The target is a NUDIX domain-containing protein from Actinomycetes: MSVDLGRVRVLCVDSQRRVLFFQWRDPVGGALLWEPPGGGIEPGETPREAAVRELAEETGLTGYRMGETGVAVDCDVWWNGRRHVGTETYFVAWFDSPRPRLDLSGLLAYESEWYVDHRWCDWREPVPGESVQPPDVAGVLARLDASGPWAAGVPPTGGAG

The starting design is a 92-residue minibinder: MKIKVKKEDYEVNNDDLSDELFEASNELLSELLEALKQGERKSVSGRMPNGRFLVTPATFDEDDEPESMRLTVLNPDGYVKSYTLKRKEKEQ

In silico complex, binder last:
């Protein structure tokens, strides 16, 4: 049974269905991990309000629609010598432009030692061959946007013509 | 004690921050500036009839004084817009 970790994550989706990921280097052992922006819920916040705050603090992104409802997503990652096992609440944020520009001044002022990179990734294969949380981004998007094209990352016509 | 925050003392990174929205956010802006003067690096938020407001510190100058703040508004329909308010330099 998974425990609610009290954290939120935001799948930022641009106008071409790319998803924003940050890459972090673990201070213990140097392992690399890709994950969406997010963080802890503060006292008095709803999860959705925390998602908006974390996105503003880490990315500076603006001009988007935050989804109404979040979904619980399993997390089992090692970070800084500790194992984080439980669930985090995921939201989707929709943008009307391709790869909207980030303002990393907030992130770099506080987390620059662990930050490696960020990327607007194809939703079907965000970071091929690399460690990513969550491992099934398409599955999470399908739960957040059931009418969308997210059927487990499989193209509509993968068949042998 | 409140620090009065005047819109004319700031440059805004886009032109659609209305006087009405600025006035609605004024107490949160003042609260953030007071917290920053006490050394607290945190965001402040509030709830208004027309949405949720969030103010965060954005940049600091060479003397570790707050140079800019970001006002973020979560509207009832889910639309989120942010405004960066950079303190105008005083010329002499």
């Amino acid at each position: 049974m998974s425990v609610d970790l009290g954290r939120v994550r935001v799948l930022c989706v641009d106008s071409q269905r790319r998803v924003l990921f940050f890459q972090w280097r673990d201070p213990v052992g140097g392992a690399l991990l890709w994950e969406p922006p997010g963080g802890g819920i503060e006292p008095g916040e709803t999860p959705r309000e925390a998602a908006v705050r974390e996105l503003a603090e880490e990315t500076g992104l603006t001009g988007y629609r935050m989804g109404e409802t979040g979904v619980a997503v399993d997390c089992d990652v090692w970070w800084n010598g500790r194992r984080h096992v439980g669930t985090e609440t995921y939201f989707v944020a929709w943008f009307d432009s391709p790869r909207p520009r980030l303002d990393l001044s907030g992130l770099l002022a506080y987390e620059s030692e662990w930050y490696v990179d960020h990327r607007w990734c194809d939703w079907r294969e965000p970071v091929p061959g690399e460690s990513v949380q969550p491992p099934d981004v398409a599955g999470v998007l399908a739960r957040l946007d059931a009418s969308g094209p997210w059927a487990a990352g499989v193209p509509p016509t993968g068949g042998a013509g | 004690m409140k620090i009065k925050v005047k819109k004319e003392d700031y440059e805004v990174n886009n032109d659609d921050l209305s006087d009405e929205l600025f006035e609605a956010s004024n107490e949160l802006l003042s609260e953030l500036l007071e917290a920053l003067k006490q050394g607290e690096r945190k965001s402040v938020s509030g709830r208004m009839p027309n949405g949720r407001f969030l103010v965060t510190p954005a940049t600091f100058d060479e003397d570790d004084e707050p140079e800019s703040m970001r006002l973020t508004v979560l509207n009832p329909d889910g639309y989120v817009k942010s405004y960066t308010l950079k303190r105008k330099e005083k010329e002499q």

The site centers on a target helix bearing E49, V52, R53, A56 and E57, and takes in the strand from G63 to M66, nearby loops and a helical patch around Y110. The binder meets it with a β-sheet. Binder L54 and L74 rest on the helix, R47 and R52 form salt bridges with target E49, and R70 forms one with target D103. On the binder's fifth strand, G78 and V80 make backbone hydrogen bonds to the target strand.

All structures and outcomes here are computed, and none has been tested by experiment. Each variant is made from, and compared with, the best design so far, called the parent. Numbered positions always belong to the binder.

The first variant replaces R with K at position 52, which is predicted to stabilize the complex. The arginine's salt bridge to target E49 disappears, and the lysine finds no lasting partner. Binder L54 also leaves target R53, while binder F53, V55 and P57 settle on target E49, R53 and A56, respectively. Alternate residues of a strand point the same way, so the benefit probably comes from a rearrangement of this third strand. The variant becomes the parent.

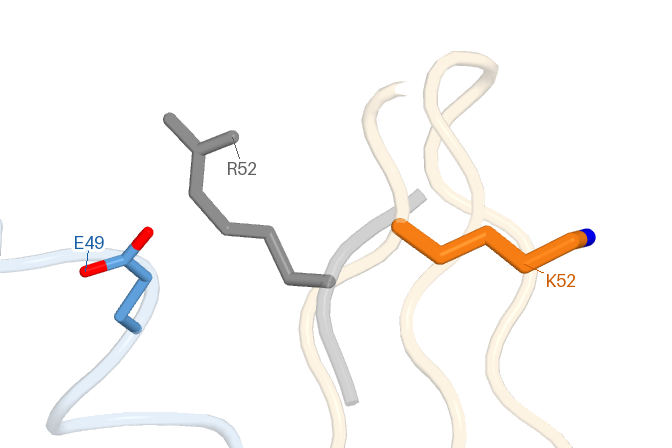
R to K at position 52 near target E49, with the old side chain gray, the new one orange and the target blue. Dashes in these pictures mark polar contacts in a single prediction; some don't hold up in repeat predictions, and the text doesn't count them.

Changing R to H at position 47 together with A to L at position 58 is disfavored by the calculation. Binder R47 pairs with target E49 and donates a hydrogen bond to the backbone of target G44; histidine, shorter and mostly neutral, only grazes E49. The leucine, like the alanine before it, is marginal to the interface. Losing the arginine is the likelier cause, though the two replacements are not separated.

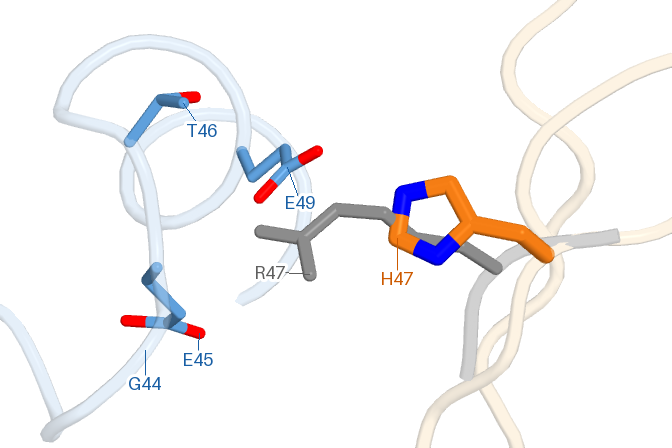
R to H at position 47, with target G44, E45, T46 and E49.

A variant with R to L at position 41 and F to E at position 53 is predicted to destabilize the complex. The leucine still lies against target Y110 but lacks the parent's backbone hydrogen bond to it. The glutamate puts a negative charge beside target E49, where the phenylalanine offers a neutral ring, and repulsion plausibly adds to the cost.

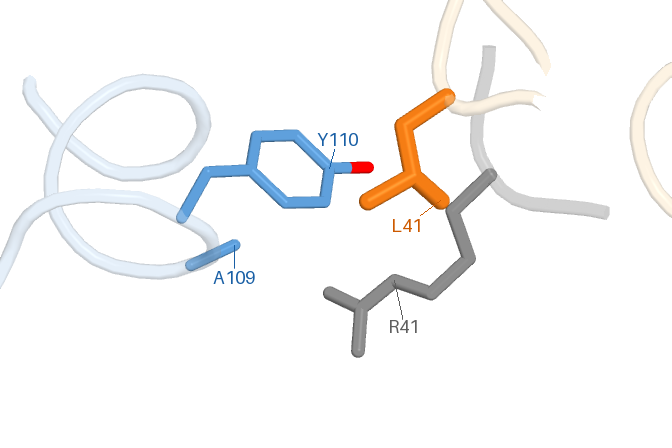
R to L at position 41, beside target A109 and Y110.

With F to R at position 53 and A to M at position 58, the calculation again prefers the parent. Arginine might seem a natural partner for target E49, yet it makes no steady contact, and the ring's packing is lost. The methionine only brushes target S105, G106 and A109. A complementary charge seems of little use unless the side chain settles against its partner.

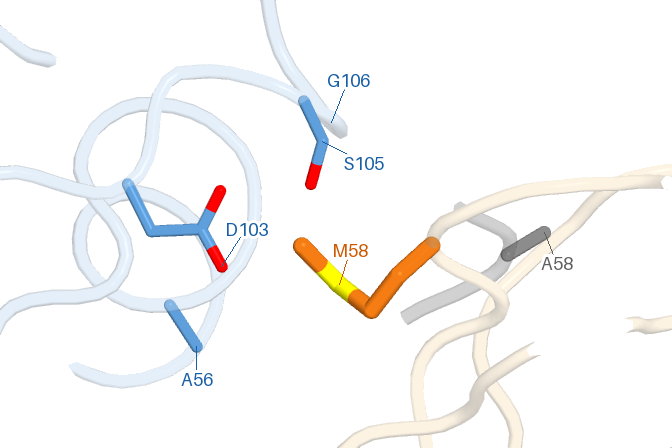
A to M at position 58, with the old binder laid onto the new pose, near target A56, D103, S105 and G106.

The combination of F to V at position 53 and T to D at position 72 is disfavored. Valine does not keep the ring's contact with target E49. On the fourth strand, threonine's contact with target A56 gives way to an aspartate against target V52, a nonpolar neighbor for a charged group. Either change could outweigh the new hydrogen bonds from binder R70 to the backbone of target G60 and L61.

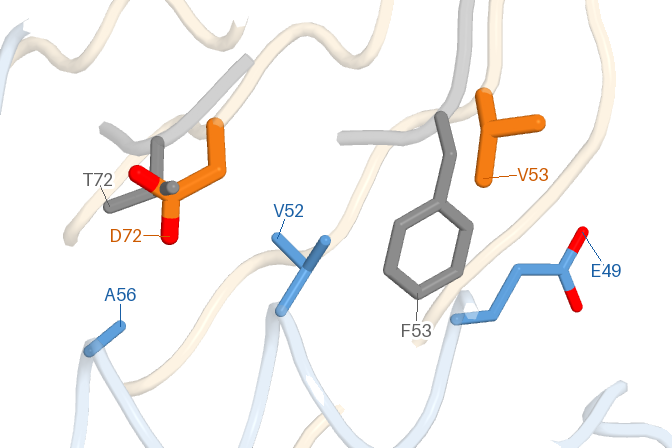
T to D at position 72 and F to V at position 53, with target E49, V52 and A56.

On its own, L to V at position 74 is predicted to destabilize the complex. Leucine packs against target V52, whereas valine, one carbon shorter, only skims V52 and R48. Binder R41 also loses hold of target Y110. Both side chains are hydrophobic, so the position appears to need reach as well as nonpolar character.

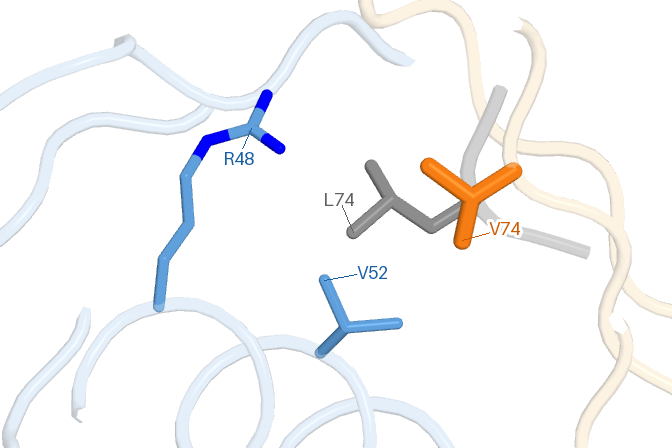
L to V at position 74, opposite target R48 and V52.

The calculation disfavors D to E at position 9 combined with T to S at position 59. Neither acid at position 9 engages the target. Threonine touches target G106, and serine, lacking the methyl group, does not. The third strand also returns toward its starting contacts, with binder K52 and L54 engaged in place of F53 and V55, which may matter as much as the missing methyl.

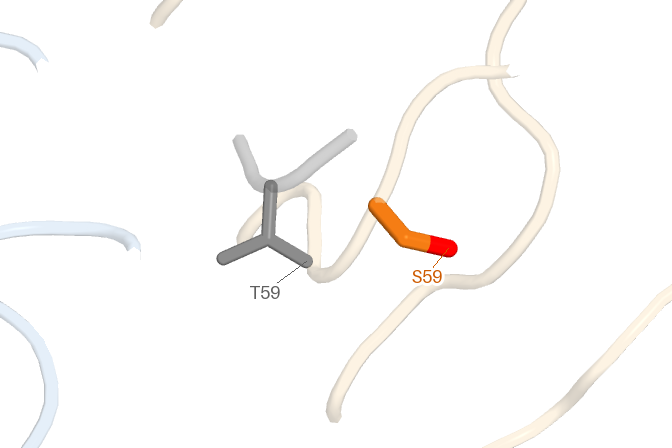
T to S at position 59, with the old binder laid onto the new pose and no target residue close enough to draw.

Replacing R with Y at position 41 and F with M at position 53 gives a complex predicted to be less stable. The tyrosine packs on target Y110 without the parent's backbone hydrogen bond, and the flexible methionine does not stay on target E49. Binder K52 forms a salt bridge to E49 instead, but regaining that ion pair does not rescue the variant.

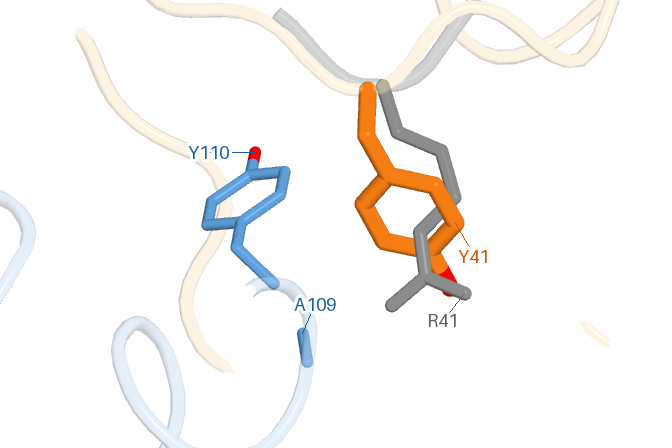
R to Y at position 41, next to target A109 and Y110.

The next variant carries R to K at position 70, Y to K at position 79 and V to L at position 80, and is strongly disfavored. No reliable binding mode emerges, so the new contacts cannot be read. In the parent, R70 ties together target A56 and D103, Y79 covers target G63 and Y64, and V80 packs on target V52 and Y64 amid the strand pairing. The damage cannot be assigned to any one replacement.

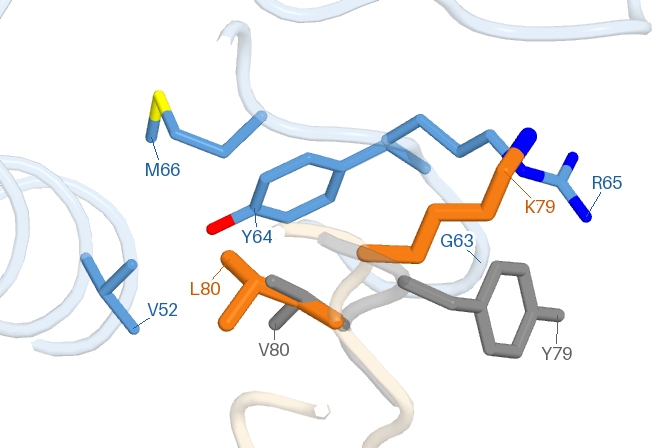
V to L at position 80 and Y to K at position 79, laid onto the parent's pose, with target V52 and G63 to M66.

Together, G to V at position 46, Y to F at position 79 and E to K at position 91 are favored by the calculation. Phenylalanine covers target G63 and Y64 as tyrosine does, so the hydroxyl appears dispensable. Positions 46 and 91 have no steady target contact before or after, while binder F60 gains packing on target G106 and A109. The contacts do not show which replacement helps, and all three pass into the new parent.

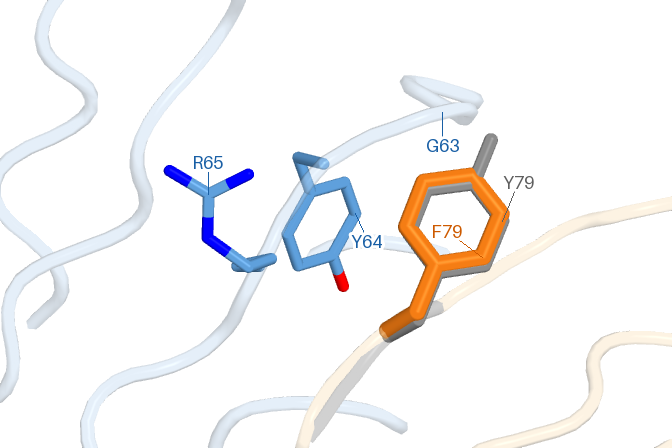
Y to F at position 79, against target G63, Y64 and R65.

Introducing S to E at position 43, V to H at position 80 and K to R at position 81 is predicted to destabilize the complex greatly, and the binder's placement becomes uncertain. In the parent, S43 hydrogen-bonds to target E57, which a glutamate would be expected to repel. Histidine asks the site of binder V80 to accept a larger, polar ring. Binder K81 only grazes target T62 and G63, making it the weakest suspect.

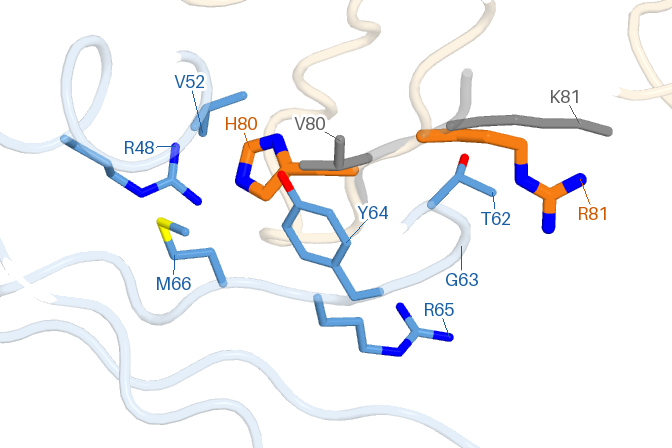
V to H at position 80 and K to R at position 81, with target R48, V52 and T62 to M66.

The pairing of N to D at position 14 with F to Y at position 53 is predicted to stabilize the complex. Position 14 stays clear of the target, and tyrosine preserves the ring's packing on target E49. Elsewhere, binder L36 and K42 close on target Y110, and K42 forms a salt bridge with target E111. These gains may outweigh the loss of the binder's F60 packing and R41 hydrogen bond. Neither replacement can be credited alone, and both are carried forward.

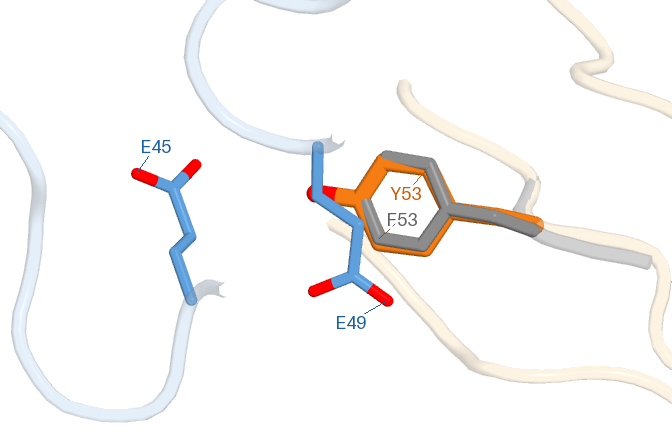
F to Y at position 53, near target E45 and E49.

A variant combining R to M at position 70, F to Y at position 79 and V to L at position 80 is heavily disfavored. Methionine keeps contact with target A56 but cannot supply arginine's hydrogen bonds or its salt bridge to target D103. The tyrosine restores the starting residue and also touches target R65. The leucine retains valine's contacts, yet the binder shifts and its K42 parts from target E111. Lost polar anchoring and added bulk are both plausible causes.

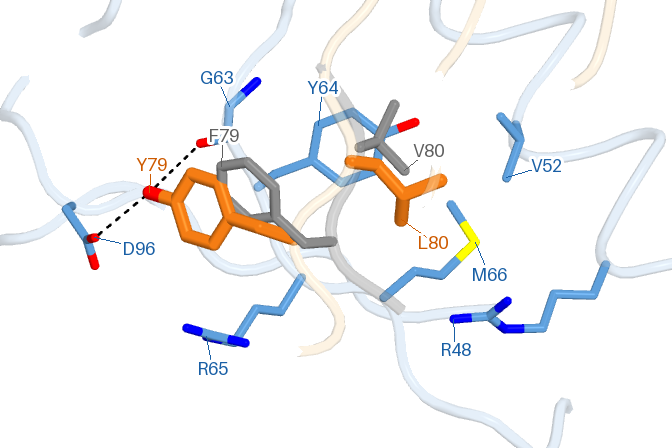
V to L at position 80 and F to Y at position 79, with target residues including V52, G63, Y64 and R65.

The single replacement of R with S at position 47 is predicted to destabilize the complex. Serine reaches neither target G44 nor E49. Binder K52 takes up a salt bridge with E49, but the pose moves and binder L36 and K42 let go of target Y110. As the histidine variant suggests, the long arginine seems to help hold the whole binder in place.

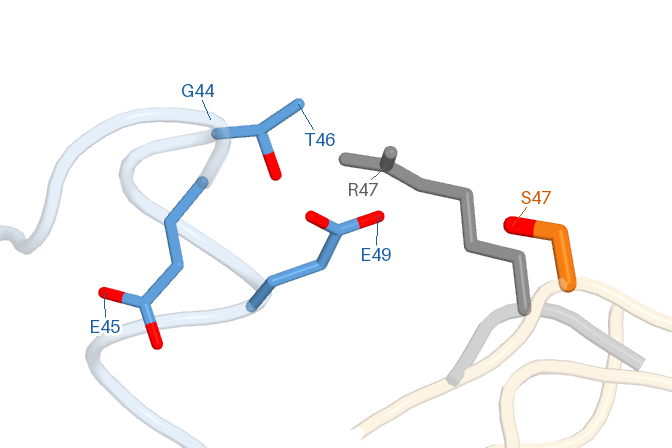
R to S at position 47, with target G44, E45, T46 and E49.

Changing K to E at position 42, T to I at position 72 and V to E at position 80 is strongly disfavored, and yields no dependable pose. Judged from the parent, the first reverses a charge beside target E57 and E111, the second adds bulk against target A56, and the third puts an acid against target V52 and Y64. Their separate effects are unknown.

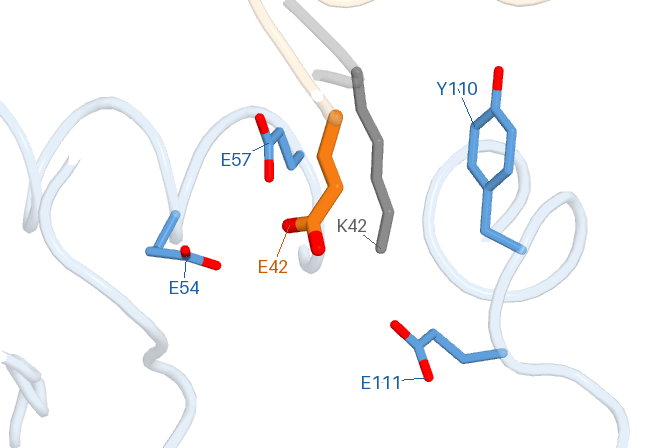
K to E at position 42, laid onto the parent's pose, with target E54, E57, Y110 and E111.

Alone, V to Y at position 80 brings a large predicted destabilization. The tyrosine keeps valine's packing and strand pairing, and adds contact with target M66 and a hydrogen bond to target R48. However, binder T72 and L74 lose their packing on target A56 and V52, and binder T59 leaves target Y110. The ring probably props the sheet away from the helix. Every variant with a larger residue here fares much worse, and this one shows that position 80 alone can be enough.

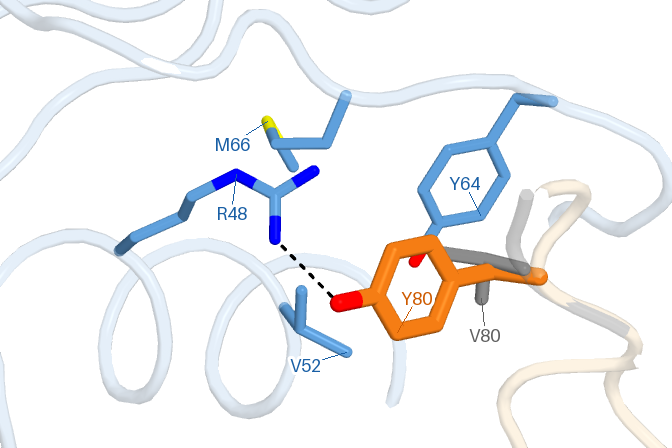
V to Y at position 80, among target R48, V52, Y64 and M66.

The best design overall carries D14, V46, K52, Y53, F79 and K91, and the calculation favors it by a wide margin over the start, with a confidently modelled interface. Its sequence is: MKIKVKKEDYEVNDDDLSDELFEASNELLSELLEALKQGERKSVSVRMPNGKYLVTPATFDEDDEPESMRLTVLNPDGFVKSYTLKRKEKKQ

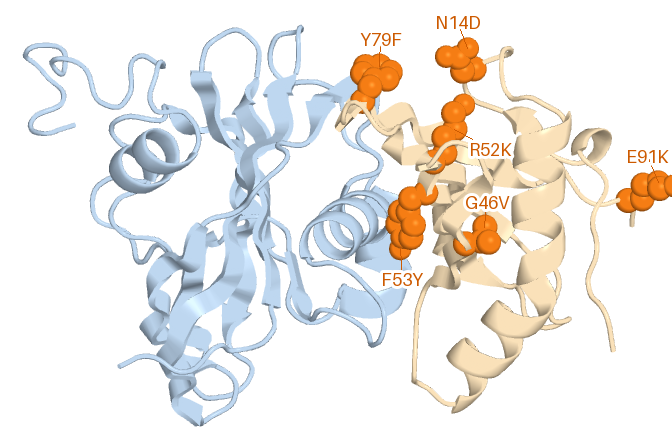
The final complex, with the target pale blue, the binder pale orange and side chains that differ from the start as orange spheres.

Against this target, the predictions favor a binder strand paired with target G63 to M66, with a compact valine at position 80 and leucine's reach at position 74, both meeting target V52. Around this core they favor arginine at position 47 for target G44 and E49, and lysine over arginine at position 52. With less certainty, since these positions change only in combination, they favor aromatic rings at 53 and 79, arginine at 70 for target D103, lysine at 42 for target E111, and serine at 43 and threonine at 72 against the helix. They argue against bulk at position 80, shorter side chains at 47 and 74, acids facing the target's glutamates, and any local contact gained by loosening the rest of the sheet.